A nanobody that docks on the MmcQ/YjbR family DNA-binding protein from Actinomycetes must cover a patchwork of aromatic rings, aliphatic side chains and charges of both signs. The problem is to bury the nonpolar surface without leaving charged groups stranded. All structures here are modelled, and every effect on binding is a computational judgement of the interface, not a measurement.

The target, possibly one domain of the full protein: MIGYEDVREWVLALPGCREVFVGEWGRFTLRVGEKVLVLGHEGEHAVTVKASREEQAMLLERAPEVYSKAPYVGRFGWVLVDLAKADPDELREIVEDAWRGTAPKKLVREHDGTS

The starting nanobody: QVQLVESGGGLVQAGGSLRLSCAASGRTFSIDEMGWFRQAPGKEREIVGAIYWSSGYTYYADSVRGRVTISRDYAQNTVYLQMNSLKPEDTAVYYCAAEVLFGLASDGGLYLKNYWGQGTQVTVSS

This is the structural model for those sequences.
Amino acid sequence: MIGYEDVREWVLALPGCREVFVGEWGRFTLRVGEKVLVLGHEGEHAVTVKASREEQAMLLERAPEVYSKAPYVGRFGWVLVDLAKADPDELREIVEDAWRGTAPKKLVREHDGTS
Amino acid sequence: QVQLVESGGGLVQAGGSLRLSCAASGRTFSIDEMGWFRQAPGKEREIVGAIYWSSGYTYYADSVRGRVTISRDYAQNTVYLQMNSLKPEDTAVYYCAAEVLFGLASDGGLYLKNYWGQGTQVTVSS
């Protein structure tokens, strides 16, 4: 079973990422620069992750018990993830894809060129 | 542009139960979470618990875990807080809240806006 701390570890290992505390709800964001990739609460079983509309559609179709469309921002591909049910490898790939689609292109090229 | 109306507060004896309700209206399609907060005299407002609106996943503060249950009527945009085994230290003004997420573009800009109810008093007598 994975939690927010696992997602945090994965994101912070990616170039340019950081964690920022947000709001009265006690939320943390995982960001590349100032752009948000993940919104979550420490110790809880859910996160909201940026994804493409195509990825969102596939996830919702394949595993609706794990993934749901985030309200409003879901029209831009954001996905609410039940961490208690999520496959760790799949979620890690989703998070890395979010970083790849959001980070400055130079940073992505440097990362891909050394991995 | 979300309005929240709480109901169900009042005076109850220690060990008793109350059920609070909160109806949301307006631009409710953007709601990401709804939840309950409380503020006791002389203390900062604290979260009691919340529900992710689309999935129904709930979470609770440690101080109330096991004594409260949050549920929702998704179709009526209403969230409930069932409180059991109430203690004098649960005395507070209870606020319904909604957190709305806004996306600015495909590049991941994310904004947050909170909407609050007016609060409903819960008083637990010893």

Numbering runs sequentially along each chain, without antibody conventions. Each mutant is compared with the template, the best design so far, which changes only where stated.

## Mutant 1: positions 32 and 54

Asp32Ser removes a charge from CDR1, and Ser54His adds a ring to CDR2. The starting nanobody has no reliable pose, so neither original residue has a known partner. In this mutant, predicted recognition of the target is poorer. Its placement is also uncertain, leaving no contacts to explain the decline.

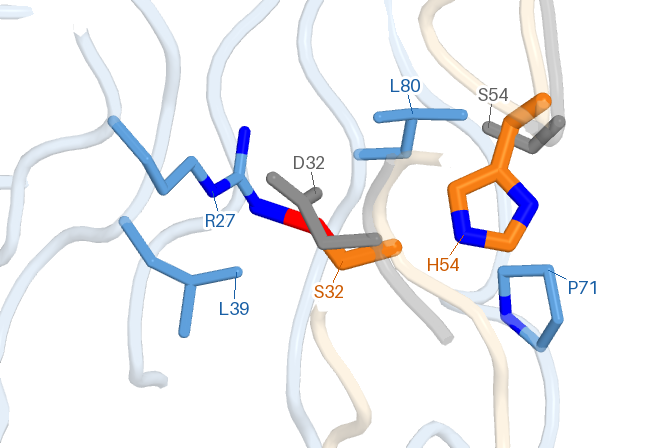
Ser54His and Asp32Ser, with the old binder overlaid on the new pose, showing old side chains in gray, new ones in orange and target Arg27, Leu39, Pro71 and Leu80 in blue. Throughout, dashed lines are the polar contacts of just the one model drawn; the discussion ignores those that don't recur across predictions.

## Mutant 2: positions 30 and 105

Ser30Arg in CDR1 and Ala105Pro in CDR3 also replace residues without assignable contacts. Once they are made, the modelled interaction stays about level with the template's. The added charge and backbone constraint yield no dependable pose.

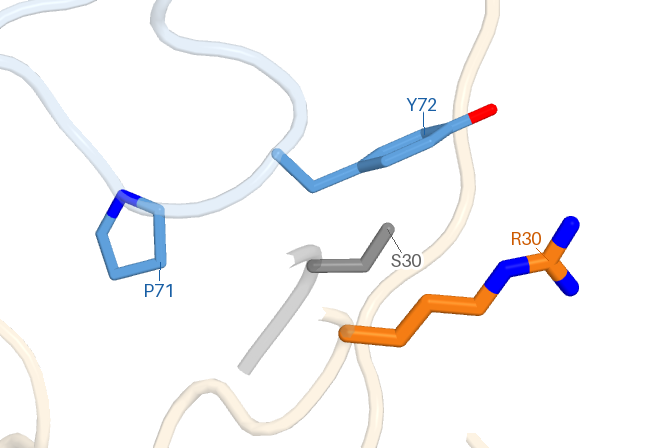
Ser30Arg with target Pro71 and Tyr72.

## Mutant 3: positions 30 and 103

Ser30Ala removes a CDR1 hydroxyl and Gly103Ile adds a branched side chain to CDR3, again where no partners are known. The result is a far better predicted binder, which becomes the template. A defined pose emerges, with Ala30 against target Tyr72 and Ile103 against target Phe76. Both plausibly shield aromatic surface from water, though their contributions cannot be separated.

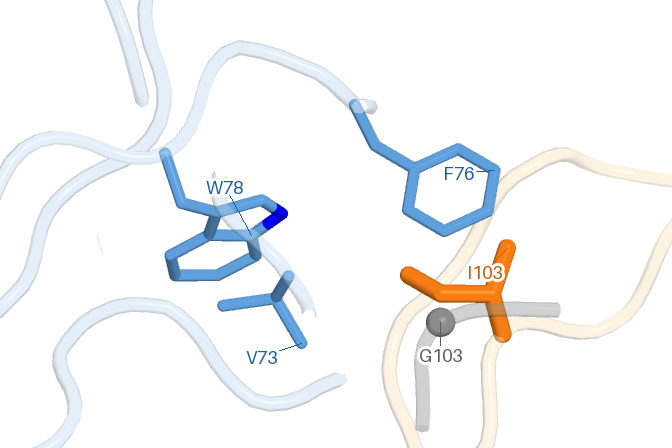
Gly103Ile with target Val73, Phe76 and Trp78.

## Mutant 4: positions 33 and 114

Glu33Gln neutralizes a CDR1 residue that lies against target Trp25 and Arg27, forming a salt bridge with the latter. Asn114Glu alters a CDR3 residue hydrogen-bonded to that tryptophan. Predicted affinity is roughly unchanged, and the template stays. Gln33 loses the salt bridge, but both new residues keep their Trp25 contacts, suggesting that these matter more than the charge at 33.

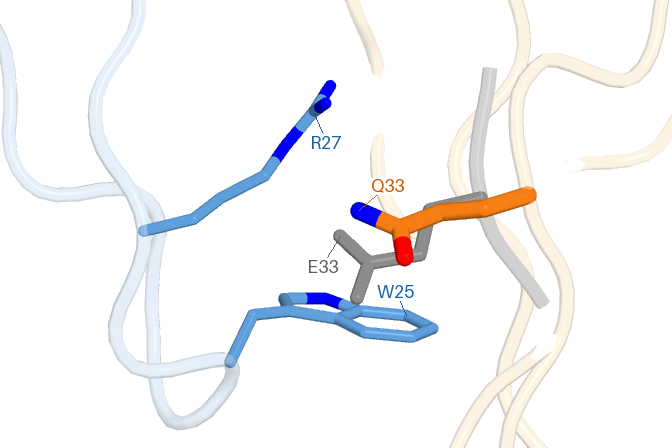
Glu33Gln with target Trp25 and Arg27.

## Mutant 5: positions 99 and 111

Glu99Leu and Tyr111Lys both lie in CDR3. Glu99 touches target Trp25 and pairs with target Arg27, while Tyr111 covers target Glu34 and Lys35. Against the template, the mutant is computed to bind worse. Leu99 meets target Val22 and Trp25 but cannot form a salt bridge, and Lys111 finds no lasting partner. Either loss could outweigh the added packing.

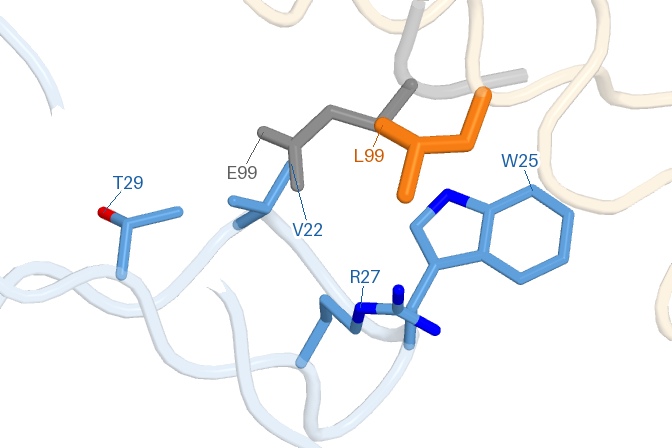
Glu99Leu with target Val22, Trp25, Arg27 and Thr29.

## Mutant 6: positions 107 and 110

Asp107Tyr replaces a CDR3 residue resting on target Lys35. Leu110Asn replaces another that contacts target Val36, Leu39, Val73 and Trp78 and shares a backbone hydrogen bond with Val36. Modelled recognition is far poorer, and no reliable pose remains. A polar amide probably suits this hydrophobic patch badly, although Tyr107 may also contribute.

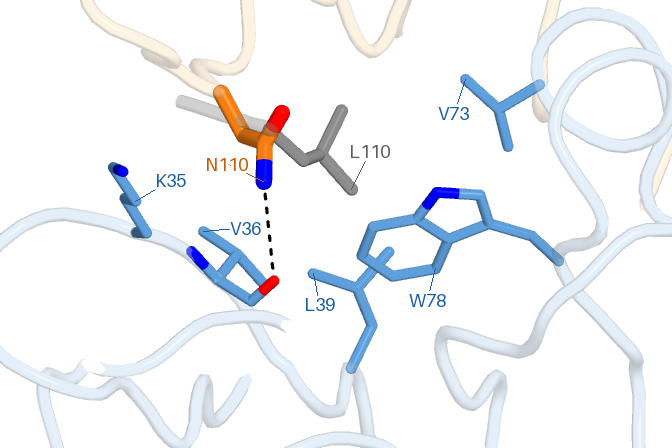
Leu110Asn with target Lys35, Val36, Leu39, Val73 and Trp78.

## Mutant 7: positions 101 and 103

Leu101Gly and Ile103Leu change CDR3 residues that touch target Leu39 and Phe76, respectively. Together they severely undermine the predicted interaction, and the pose becomes uncertain. Glycine removes nonpolar surface and can loosen a loop, making it the likelier cause, but the altered branching at 103 is not tested alone.

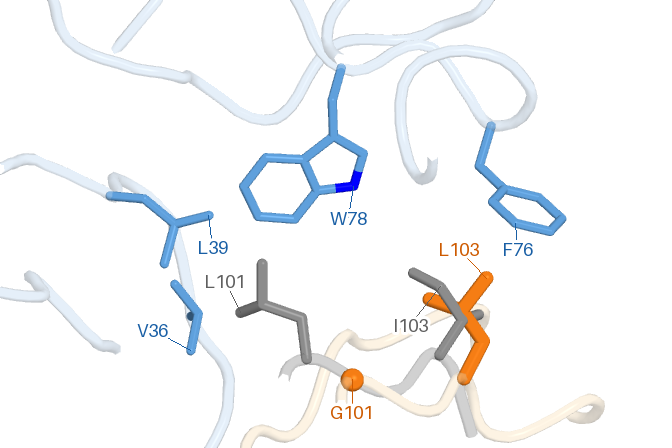
Ile103Leu and Leu101Gly with target Val36, Leu39, Phe76 and Trp78.

## Mutant 8: positions 57 and 112

Tyr57Phe removes the hydroxyl from a CDR2 residue that grazes target Gly43. Leu112Phe enlarges a CDR3 residue touching target Thr29 and Val36. The prediction is a worse binder. Phe57 meets target Gly43 and Glu44, and Phe112 meets target Arg27, Thr29 and Leu39. However, nanobody Leu101 loses its packing and Leu110 its backbone hydrogen bond, so the larger ring may displace its CDR3 neighbours.

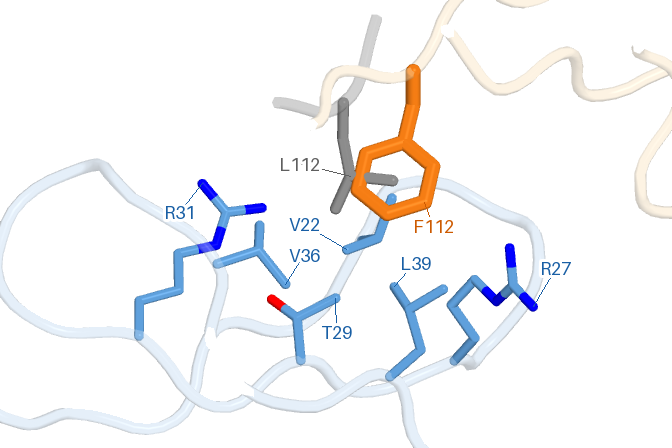
Leu112Phe with target Arg27, Thr29, Val36 and Leu39.

## Mutant 9: positions 52 and 55

Tyr52Arg and Ser55Arg add two positive charges to CDR2. Tyr52 lies against target Arg27, His41 and Glu44, and Ser55 hydrogen-bonds to Glu44. Predicted affinity rises sharply, and this mutant becomes the template.

Arg52 keeps contact with target His41 and forms a salt bridge with target Glu44, while Arg55 reaches across target Glu44, Ala46 and Leu80. Nanobody Arg27 and Phe29 also engage target Tyr72. Charge pairing and long side chains plausibly outweigh the repulsion between Arg52 and nearby target Arg27, though neither mutation can claim the gain alone.

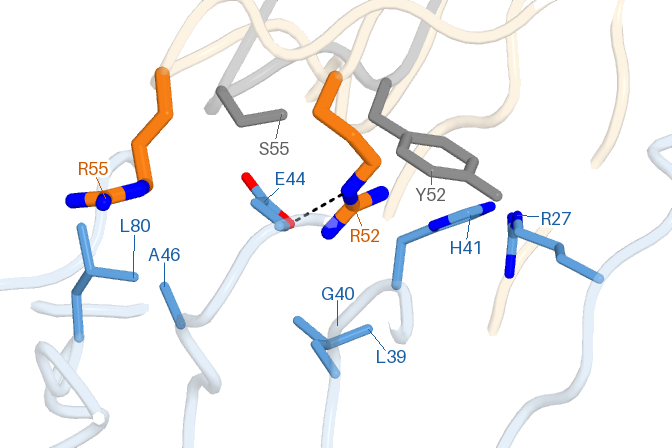
Tyr52Arg and Ser55Arg with target Arg27, His41, Glu44, Ala46 and Leu80.

## Mutant 10: positions 30 and 57

Ala30Phe enlarges the CDR1 residue touching target Tyr72. Tyr57Gln removes a CDR2 ring that now spans target His41, Gly43 and Glu44. The mutant is computed to bind worse than the template. Phe30 adds contact with target Pro71, but nanobody Arg27 and Phe29 lose Tyr72, and Gln57 makes no persistent contact. Crowding at 30 and lost coverage at 57 are both plausible causes.

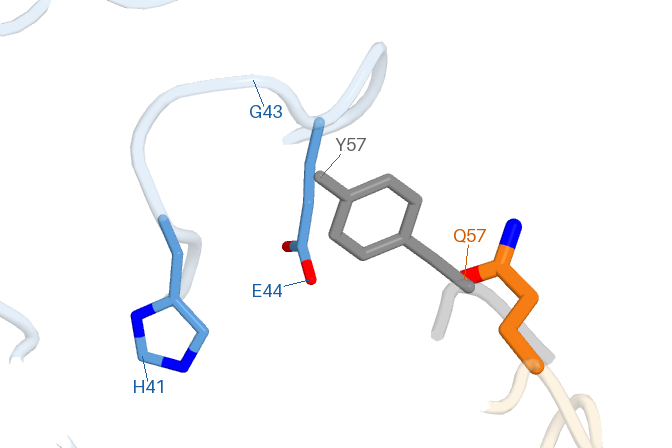
Tyr57Gln with target His41, Gly43 and Glu44.

## Mutant 11: positions 34 and 107

Met34Tyr changes a CDR1 residue that only brushes target Trp25. Asp107Gln changes the CDR3 residue that meets target Lys35 through packing and a backbone hydrogen bond. Predicted recognition is much poorer. Tyr34 remains marginal, Gln107 disengages, and nanobody Leu110 loses its backbone bond to target Val36. Aspartate may help position this stretch of CDR3, or the bulkier Tyr34 may disturb the fold.

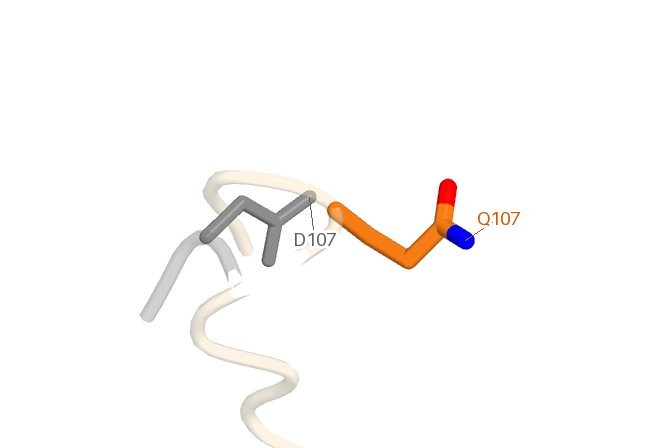
Asp107Gln, with the old binder overlaid on the new pose and no target residue near enough to draw.

## Mutant 12: positions 33 and 57

Glu33Pro replaces the CDR1 partner of target Trp25 and Arg27, while Tyr57Asn shortens the CDR2 residue covering target His41, Gly43 and Glu44. With both in place, the modelled interaction is greatly weakened. Pro33 keeps only Trp25, and Asn57 just grazes Glu44. Since mutant 4 tolerates losing this salt bridge, proline's backbone constraint or the missing ring seems the likelier cause.

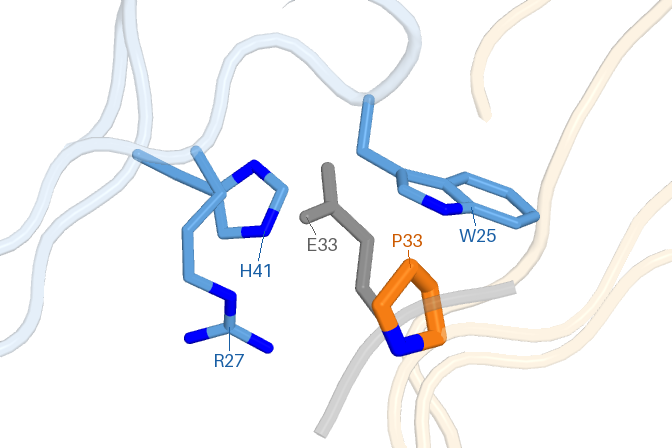
Glu33Pro with target Trp25, Arg27 and His41.

## Mutant 13: positions 27 and 110

Arg27Lys changes the nanobody's CDR1 hydrogen-bond partner for target Tyr72. Leu110Arg puts a charge in CDR3 where leucine contacts target Val36, Leu39 and Trp78. The result is a far worse predicted binder. The pose shifts, Lys27 has no stable partner, and Arg110 retains only Trp78, losing the backbone bond to Val36. Together with mutant 6, this suggests that position 110 needs a nonpolar side chain.

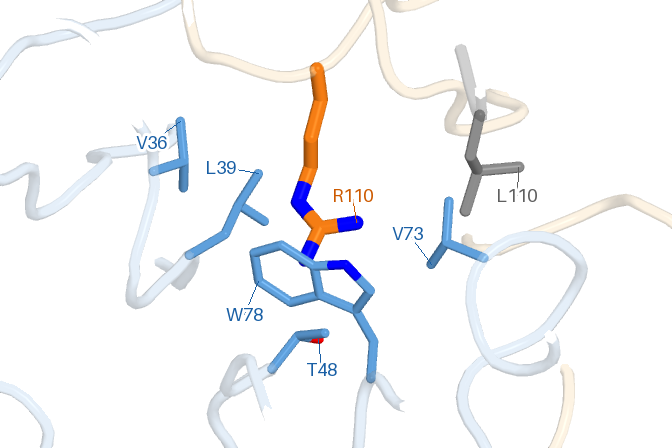
Leu110Arg, with the old binder overlaid on the new pose, and target Val36, Leu39, Val73 and Trp78.

## Mutant 14: positions 59 and 97

Tyr59Leu replaces a CDR2 ring resting on target His41, and Ala97Thr enlarges a CDR3 residue touching target Trp25. Predicted affinity falls steeply. Leu59 contacts Trp25 instead of His41, Thr97 has no steady partner, and framework Arg45 loses its salt bridge to target Glu24. The space around the tryptophan may be too tight for these changes.

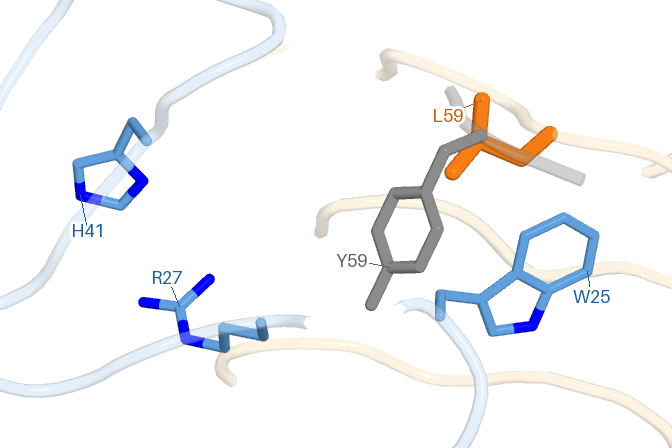
Tyr59Leu with target Trp25, Arg27 and His41.

## Mutant 15: positions 33 and 57

Glu33Thr shortens the CDR1 partner of target Trp25 and Arg27. Tyr57Leu substitutes an aliphatic group for the CDR2 ring over target His41, Gly43 and Glu44. Relative to the template, computed binding is worse. Thr33 retains only Trp25, and Leu57 only Glu44. Like glutamine and asparagine, leucine covers less than tyrosine, which may explain the decline.

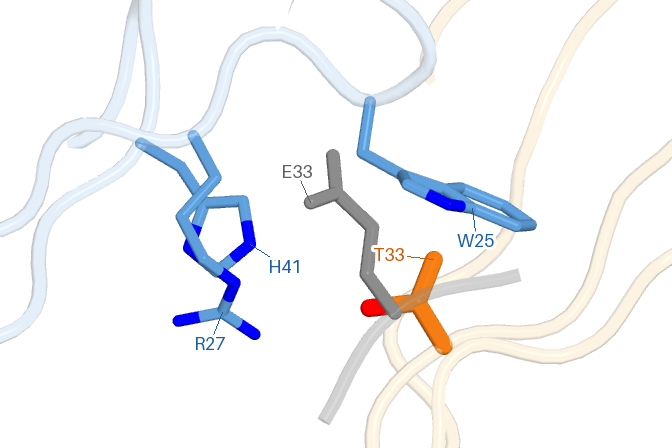
Glu33Thr with target Trp25, Arg27 and His41.

## What the predictions favor

The best design is mutant 9, carrying Ser30Ala, Tyr52Arg, Ser55Arg and Gly103Ile. It has a confidently modelled interface and is predicted to bind far better than the starting nanobody.

Its sequence: QVQLVESGGGLVQAGGSLRLSCAASGRTFAIDEMGWFRQAPGKEREIVGAIRWSRGYTYYADSVRGRVTISRDYAQNTVYLQMNSLKPEDTAVYYCAAEVLFILASDGGLYLKNYWGQGTQVTVSS

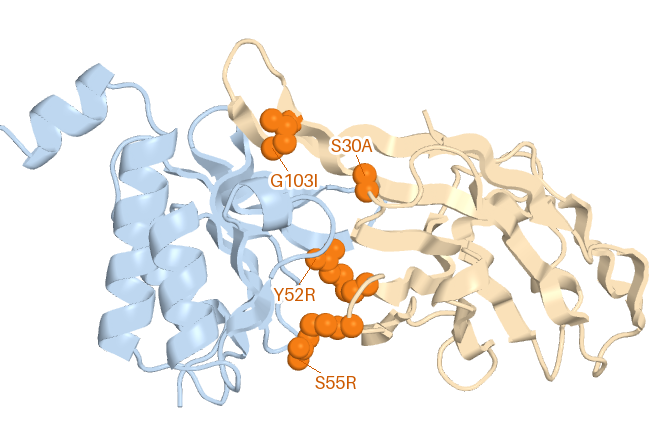
The final complex, with the target pale blue, the nanobody pale orange and side chains that differ from the start as orange spheres.

The predictions favor nonpolar CDR3 side chains on the target's hydrophobic surface: Leu101 on Leu39 and Tyr72, Ile103 on Phe76, Leu110 on Val36, Leu39 and Trp78, and Leu112 on Val36. Nanobody Asp107 and Tyr111 hold the adjoining edge at target Lys35. In CDR1, a small Ala30 sits with Arg27 and Phe29 against target Tyr72.

Target Trp25 is enclosed by nanobody Glu33, Phe37, Ile47, Ala50, Ala97, Glu99 and Asn114. Around it, complementary charges are favored, with Glu99 facing target Arg27 and Arg45 facing target Glu24, although the charge at 33 appears dispensable. CDR2 does best with arginines at 52 and 55 beside target Glu44, and tyrosines at 57 and 59 over target His41.

Because mutations come in pairs, these preferences remain inferences. The models argue against polar residues at 110, glycine at 101, proline at 33, replacing Asp107, losing the rings at 57, 59 or 111, and bulk at 30, 97 or 112 that may gain a contact only by disturbing others.